Q: What surface does this nanobody cover on its target, an antibiotic biosynthesis monooxygenase from Actinomycetes?

Target: MSAKIIQYRTRREAAAENRRLVEAVLREAAQVADIQYAAFQQDDGVTFVHIVSQGSAQLTGLASFAEFQRDFDSRVEPGSRTTTTVDVLGLAVAPTPAAAPGA

Starting nanobody: QVQLVESGGGLVQPGGSLRLSCVDSRSVLSYYYPNWYRQAPGKERELVAALPTFWDPKYADSVKGRFTISRDNAKNTVYLQMRDLKPEDTAVYYCNLVDFLTKRETPWGQGTQVTVSS

Backbone model:
């Protein structure tokens, strides 16, 4: 099984908008069982990393992803986007904790 | 009605270069991902290049390393830079745009002829 790691830098002034758009994608993607997608913003504030290990077609079909793709080239420094293909060794994700114990 | 205008074709010798352009002033290019196709006489239209922006560009195997798709959103223009042209690249070249949200494709334009001959 393989995954794609997509990395790019935004212009400083576009970083907040890009983050907002990515967060919207993450919220919608969380509702789709076949998508395995993670996204990160580095501490420089402008570098974003996306990891897509499953469901790229489903991800591309989300309305929020269409909005994220709008003006993507305008937010991103030309030539900064790279893609790396990797083998997936596995995913270790803790289950979301159940609601807090009753009073 | 959306009408795409392809340009930049011509007659060129093998090994030569051309840059094709595709524009529609009524389109907001950042809302679409562009494709280039070509059709040689007696052949079916084939995908040459696609630029889905966030995802990597895609190329037909026959043109990898020689052709580069790009776009300039400020000029509402998509480009196909062709290098090391070969006689088998002779065709009418067409672009279309695919809406990121609706997935609708623009209609075909007239195309631009590329002829590679010695």

A: It covers a helical stretch from Ser56 to Asp73, neighbouring strands bearing Ile6, Tyr8, His50, Val52 and Thr83, and loop residue Arg81. Numbering runs sequentially along each chain, without an antibody scheme. Every structure here, and every gain, loss or tie, is computed rather than measured. Each mutant is made from the template, the best nanobody so far, and compared with it.

Q: How does Tyr33→Asn/Leu101→Gly affect the predicted favourability of binding?

A: It goes up, and this mutant becomes the template. In CDR1, Tyr33 has no steady contact, while Asn33 grazes target Gln69. In CDR3, Leu101 rests against target Ala63 and Ala66, while glycine only brushes Ala66. The binder's Thr53 also gains packing against target Phe72. Neither mutation can be credited alone.

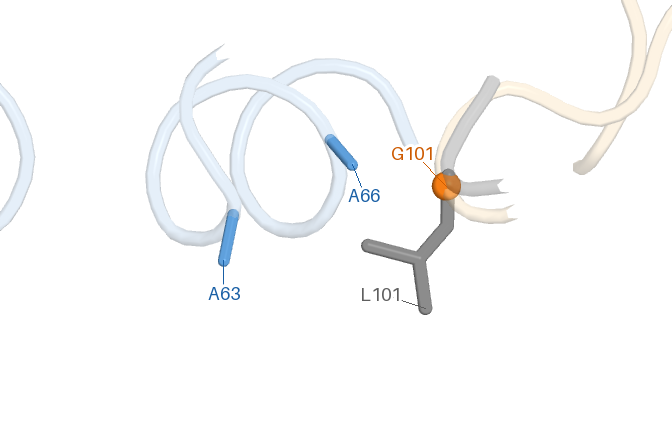
Leu101→Gly beside target Ala63 and Ala66, with the old side chain gray, the new one orange and target residues blue. Dashes in these pictures mark polar contacts in a single prediction; the description keeps to bonds found in a majority of the models.

Q: Is Asp56→Thr/Phe100→Leu expected to bind worse?

A: No, about equally, so the template stays. In CDR2, Asp56 forms a salt bridge with target Arg81 and a hydrogen bond with Thr83; threonine merely skims Thr83. In CDR3, Leu100 covers target Ala66, Gln69 and Arg70, as phenylalanine does.

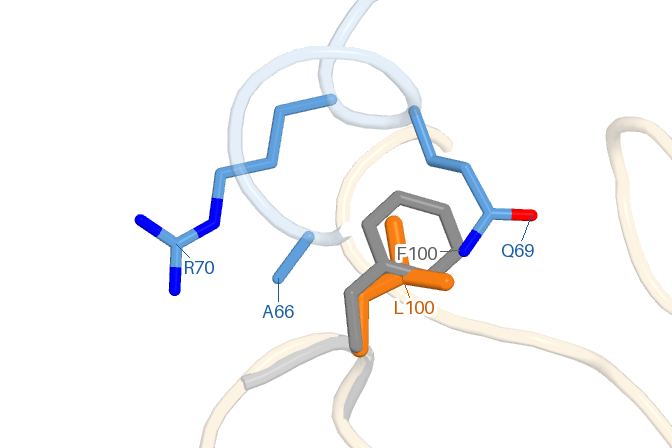
Phe100→Leu with target Ala66, Gln69 and Arg70.

Q: Would Phe54→Trp be a stronger or weaker candidate?

A: Far weaker, the prediction suggests. Phe54 in CDR2 nestles among target Ile6, Tyr8, His50, Phe65, Phe68 and Phe72, and its backbone hydrogen-bonds to Arg81. The mutant cannot be placed reliably; perhaps the larger indole overfills this aromatic pocket.

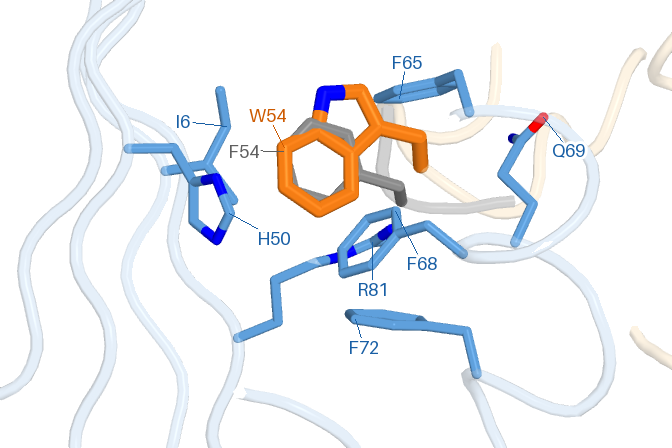
Phe54→Trp among target Ile6, His50, Phe65, Phe68 and Phe72.

Q: Does Trp55→Val enhance modelled binding?

A: No, it reduces it greatly. Trp55, also in CDR2, lies against target Ile6, Val52, Ser56, Leu59 and Phe65 and hydrogen-bonds to Thr60. The mutant's position is uncertain. Valine is hydrophobic, but probably too small to span this patch, and its side chain cannot hydrogen-bond.

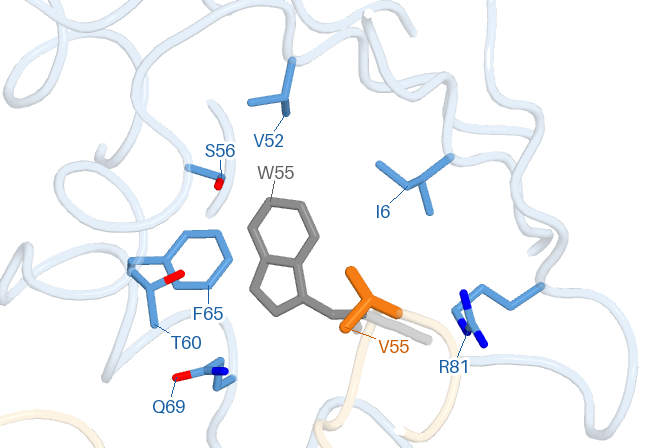
Trp55→Val laid onto the template's pose, near target Ile6, Val52, Thr60 and Phe65.

Q: Is Asp56→Thr alone predicted to be stronger or weaker than the template?

A: Weaker. Threonine keeps a hydrogen bond to target Thr83 but, being neutral, loses the salt bridge to Arg81, which likely explains the drop. The binder's Phe54 also trades target Tyr8 for Gln69.

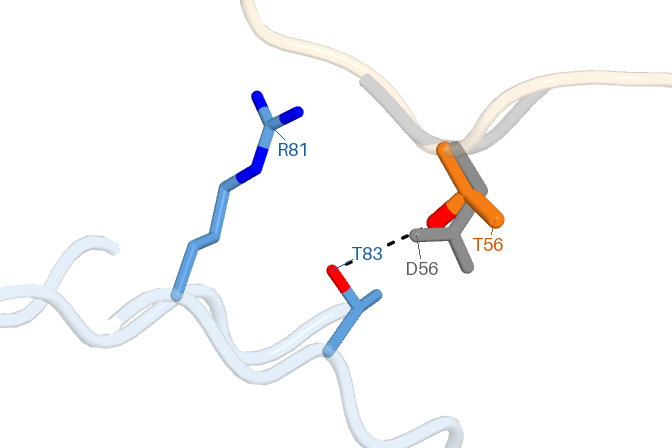
Asp56→Thr beside target Arg81 and Thr83.

Q: Would Trp55→Glu strengthen the computed grip?

A: No, it weakens it sharply, and no dependable binding arrangement emerges. Like valine, glutamate lacks the broad ring, and it would also bring a charge to a largely greasy patch.

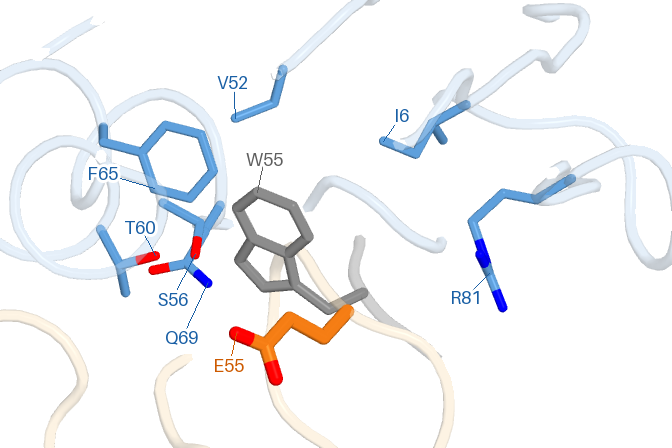
Trp55→Glu laid onto the template's pose, near target Ile6, Val52, Thr60 and Phe65.

Q: What does Asp99→Tyr do to the predicted favourability of binding?

A: It goes down steeply. Asp99 in CDR3 has no lasting target contact, and tyrosine only brushes target Arg70. Elsewhere the binder loses Asp56's salt bridge, Phe54's contact with target Tyr8, and Lys103's hydrogen bond to the target Thr60 backbone. Asp99 may support the loop's shape, or the ring may nudge the binder askew.

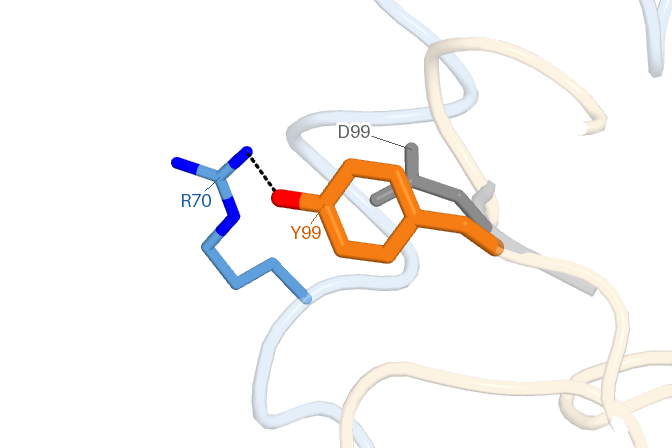
Asp99→Tyr near target Arg70.

Q: Is Phe100→Asn/Lys103→Tyr expected to bind worse?

A: Yes, worse. Asn100 keeps target Gln69 but leaves Ala66 and Arg70, while Tyr103 in CDR3 preserves lysine's hydrogen bond to the target Thr60 backbone. The binder's Phe54 again leaves target Tyr8. Reduced hydrophobic cover could matter, but the mutations' effects cannot be separated.

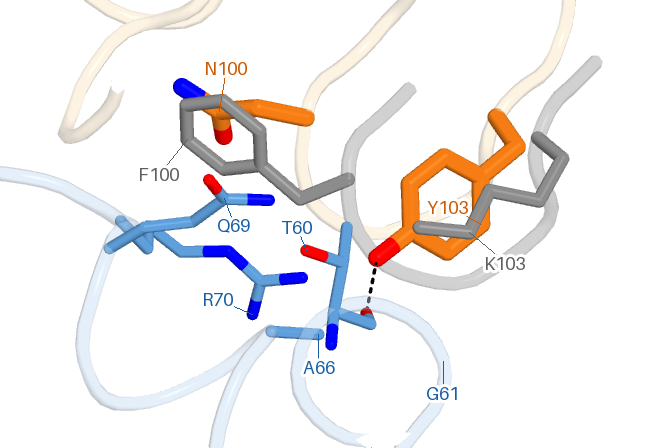
Phe100→Asn/Lys103→Tyr with target Thr60, Ala66, Gln69 and Arg70.

Q: Would Phe54→Ala/Phe100→Leu make a stronger or weaker candidate?

A: Much weaker, by prediction, with no trustworthy placement. Alanine would leave the aromatic pocket nearly empty. It is the likelier cause, since Leu100 appears in an earlier mutant that matches the template.

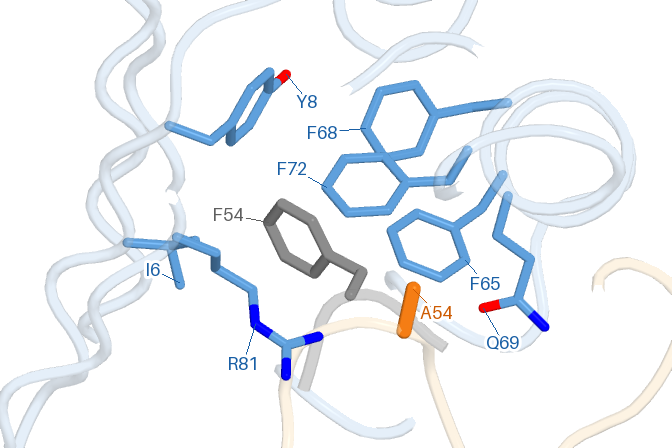
Phe54→Ala among target Ile6, Tyr8, Phe65, Phe68 and Phe72.

Q: Does Ser30→Arg/Phe54→Leu/Asp56→Glu enhance predicted binding?

A: No, it cuts it severely, leaving the new contacts unclear. Ser30 in CDR1 hydrogen-bonds to target Asp71, and arginine is much longer. Leucine removes the pocket's ring, and glutamate lengthens the partner of target Arg81. Any of these could contribute.

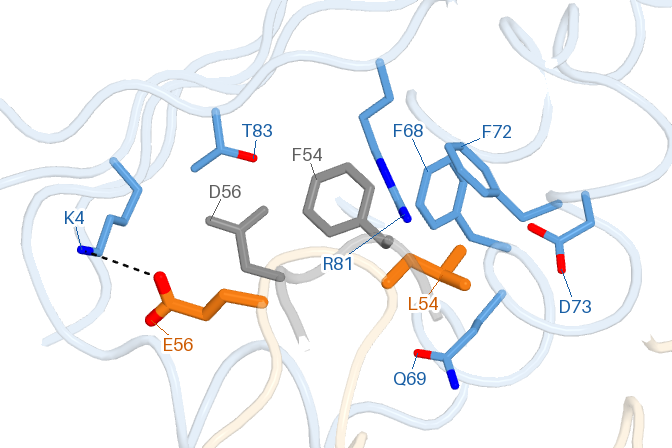
Phe54→Leu/Asp56→Glu near target Phe68, Phe72, Arg81 and Thr83.

Q: Is Phe100→Leu alone modelled as stronger or weaker than the template?

A: Stronger, and it becomes the new template. Phenylalanine meets target Ala66, Gln69 and Arg70, whereas leucine here meets only Gln69, so the contacts do not explain the gain. The earlier tie for Asp56→Thr/Phe100→Leu may reflect this benefit offsetting the lost salt bridge.

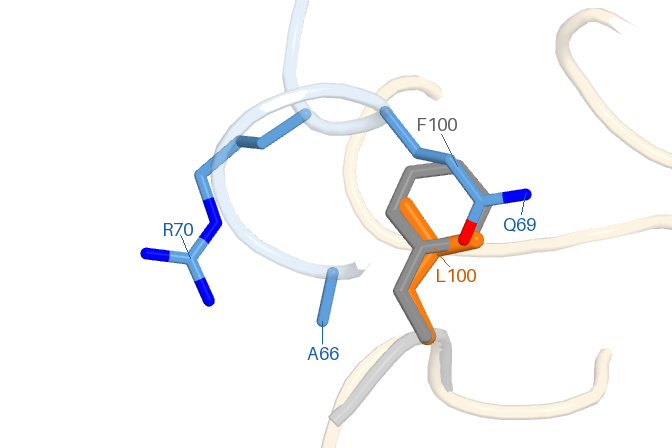
Phe100→Leu beside target Ala66, Gln69 and Arg70.

Q: Would Phe54→Leu/Lys103→Asp strengthen the predicted grip?

A: No, it loosens it greatly, and the binding geometry is unresolved. Leucine lacks the flat ring that meets the target's aromatics, while aspartate reverses the charge of the residue bonding to the target Thr60 backbone. Either or both could be responsible.

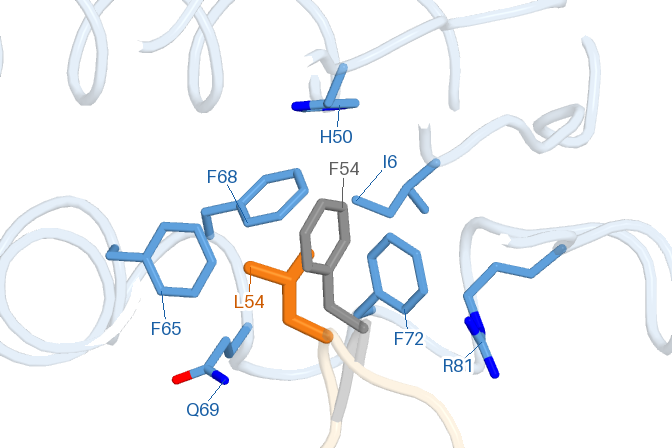
Phe54→Leu laid onto the template's pose, among target Ile6, His50, Phe65, Phe68 and Phe72.

Q: How does the computed favourability of binding respond to Ser30→Asp/Phe54→Leu/Asp56→Asn?

A: It falls a long way, without a credible docked arrangement. Asp30 would put like charge beside target Asp71, and Asn56 cannot form a salt bridge with target Arg81. Every mutant with Leu54 fares badly, though always alongside other mutations.

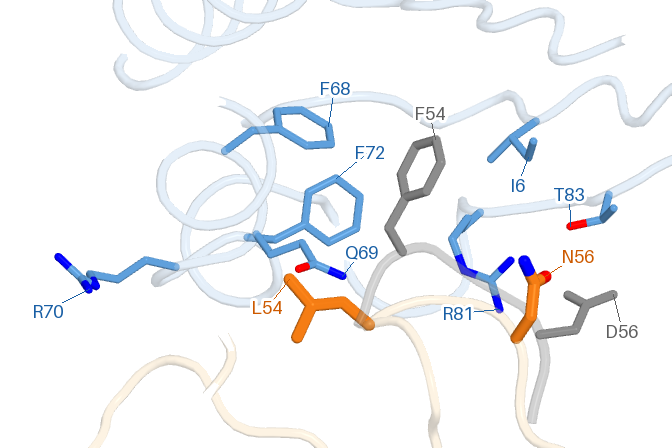
Phe54→Leu/Asp56→Asn laid onto the template's pose, near target Phe68, Phe72, Arg81 and Thr83.

Q: Is Tyr31→Ser expected to bind worse?

A: No, about equally, and the template keeps tyrosine. In CDR1, Tyr31 leans on target Arg70; serine hydrogen-bonds to it instead, and the binder's Leu100 now reaches it too. One kind of contact apparently substitutes for another.

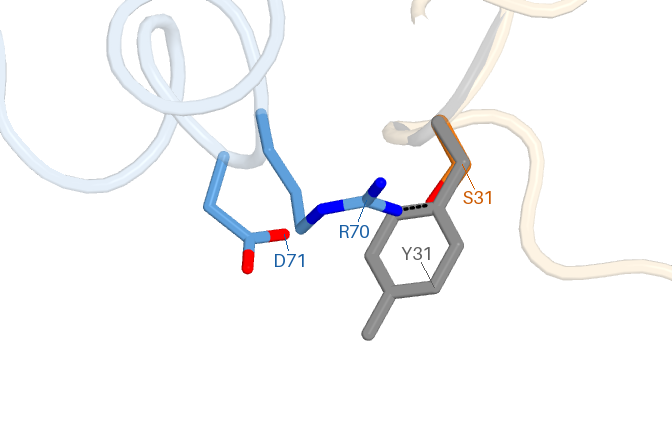
Tyr31→Ser beside target Arg70 and Asp71.

Q: Would Phe54→Val be a stronger or weaker candidate?

A: Far weaker, it seems from the prediction, which cannot settle where it sits. Short, branched valine presumably cannot fill the pocket. With tryptophan also faring badly, hydrophobicity alone looks insufficient; size and shape appear to matter.

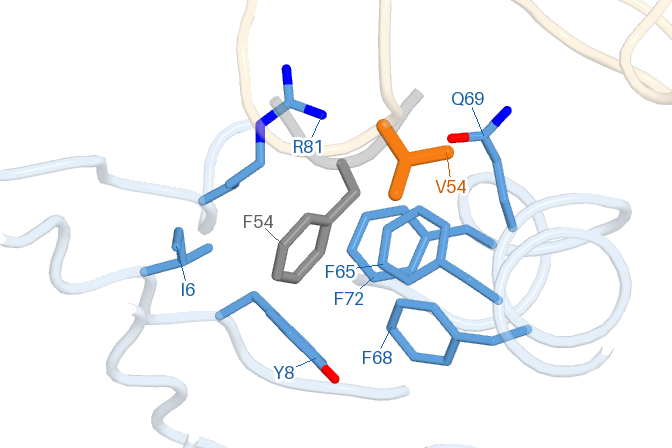
Phe54→Val among target Ile6, Tyr8, Phe65, Phe68 and Phe72.

Q: Does Ser30→Asn/Pro52→Ile/Gly101→Tyr enhance modelled binding?

A: Yes, and this mutant becomes the template. Asn30 keeps a hydrogen bond to target Asp71, giving up serine's packing and backbone bond there but bonding to the Arg70 backbone. In CDR2, Ile52 grazes target Gln69, where proline has no steady contact. Gly101 only brushes target Ala66, whereas tyrosine lies against Ala66 and Glu67 and hydrogen-bonds to Glu67 and Arg70. Its ring and hydroxyl plausibly suit this partly charged helix face, though no mutation is isolated.

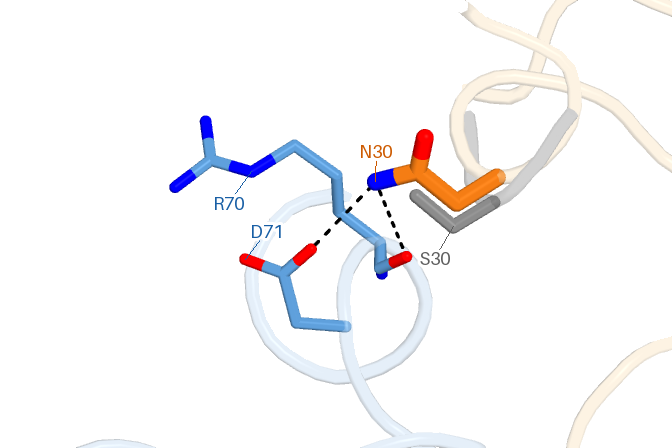
Ser30→Asn beside target Arg70 and Asp71.

Q: Which design is best overall?

A: That one, predicted to bind far better than the start. It carries Ser30→Asn/Tyr33→Asn/Pro52→Ile/Phe100→Leu/Leu101→Tyr.

Final nanobody: QVQLVESGGGLVQPGGSLRLSCVDSRSVLNYYNPNWYRQAPGKERELVAALITFWDPKYADSVKGRFTISRDNAKNTVYLQMRDLKPEDTAVYYCNLVDLYTKRETPWGQGTQVTVSS

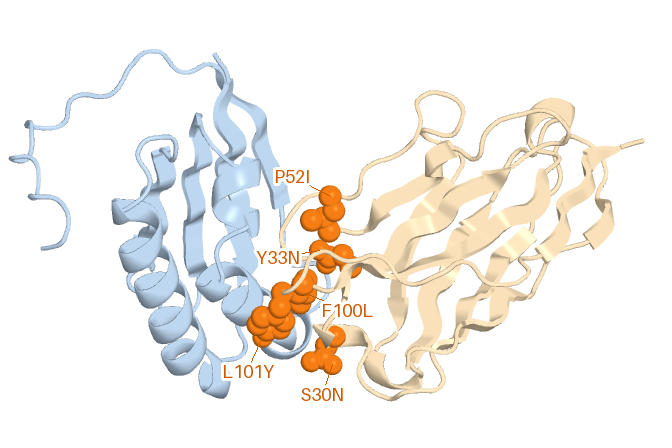
The final complex, with the target pale blue, the binder pale orange and side chains differing from the start as orange spheres.

Q: What does this target want from a binder?

A: The predictions favour a CDR2 core: Phe54 in the target's aromatic pocket, Trp55 across the adjoining hydrophobic patch, and negatively charged Asp56 facing target Arg81. Along the helix they favour Leu100 over phenylalanine and, as part of a combination, hydrogen-bonding Asn30 and Tyr101. Binder position 31 accepts tyrosine or serine. The best design also retains Lys103's bond to target Thr60 and framework Arg71's salt bridge to target Asp73, neither varied alone. The predictions argue against resizing the binder's Phe54, making Trp55 small or charged, removing Asp56's charge, or replacing Asp99 with a bulky ring, even though that aspartate makes no steady target contact.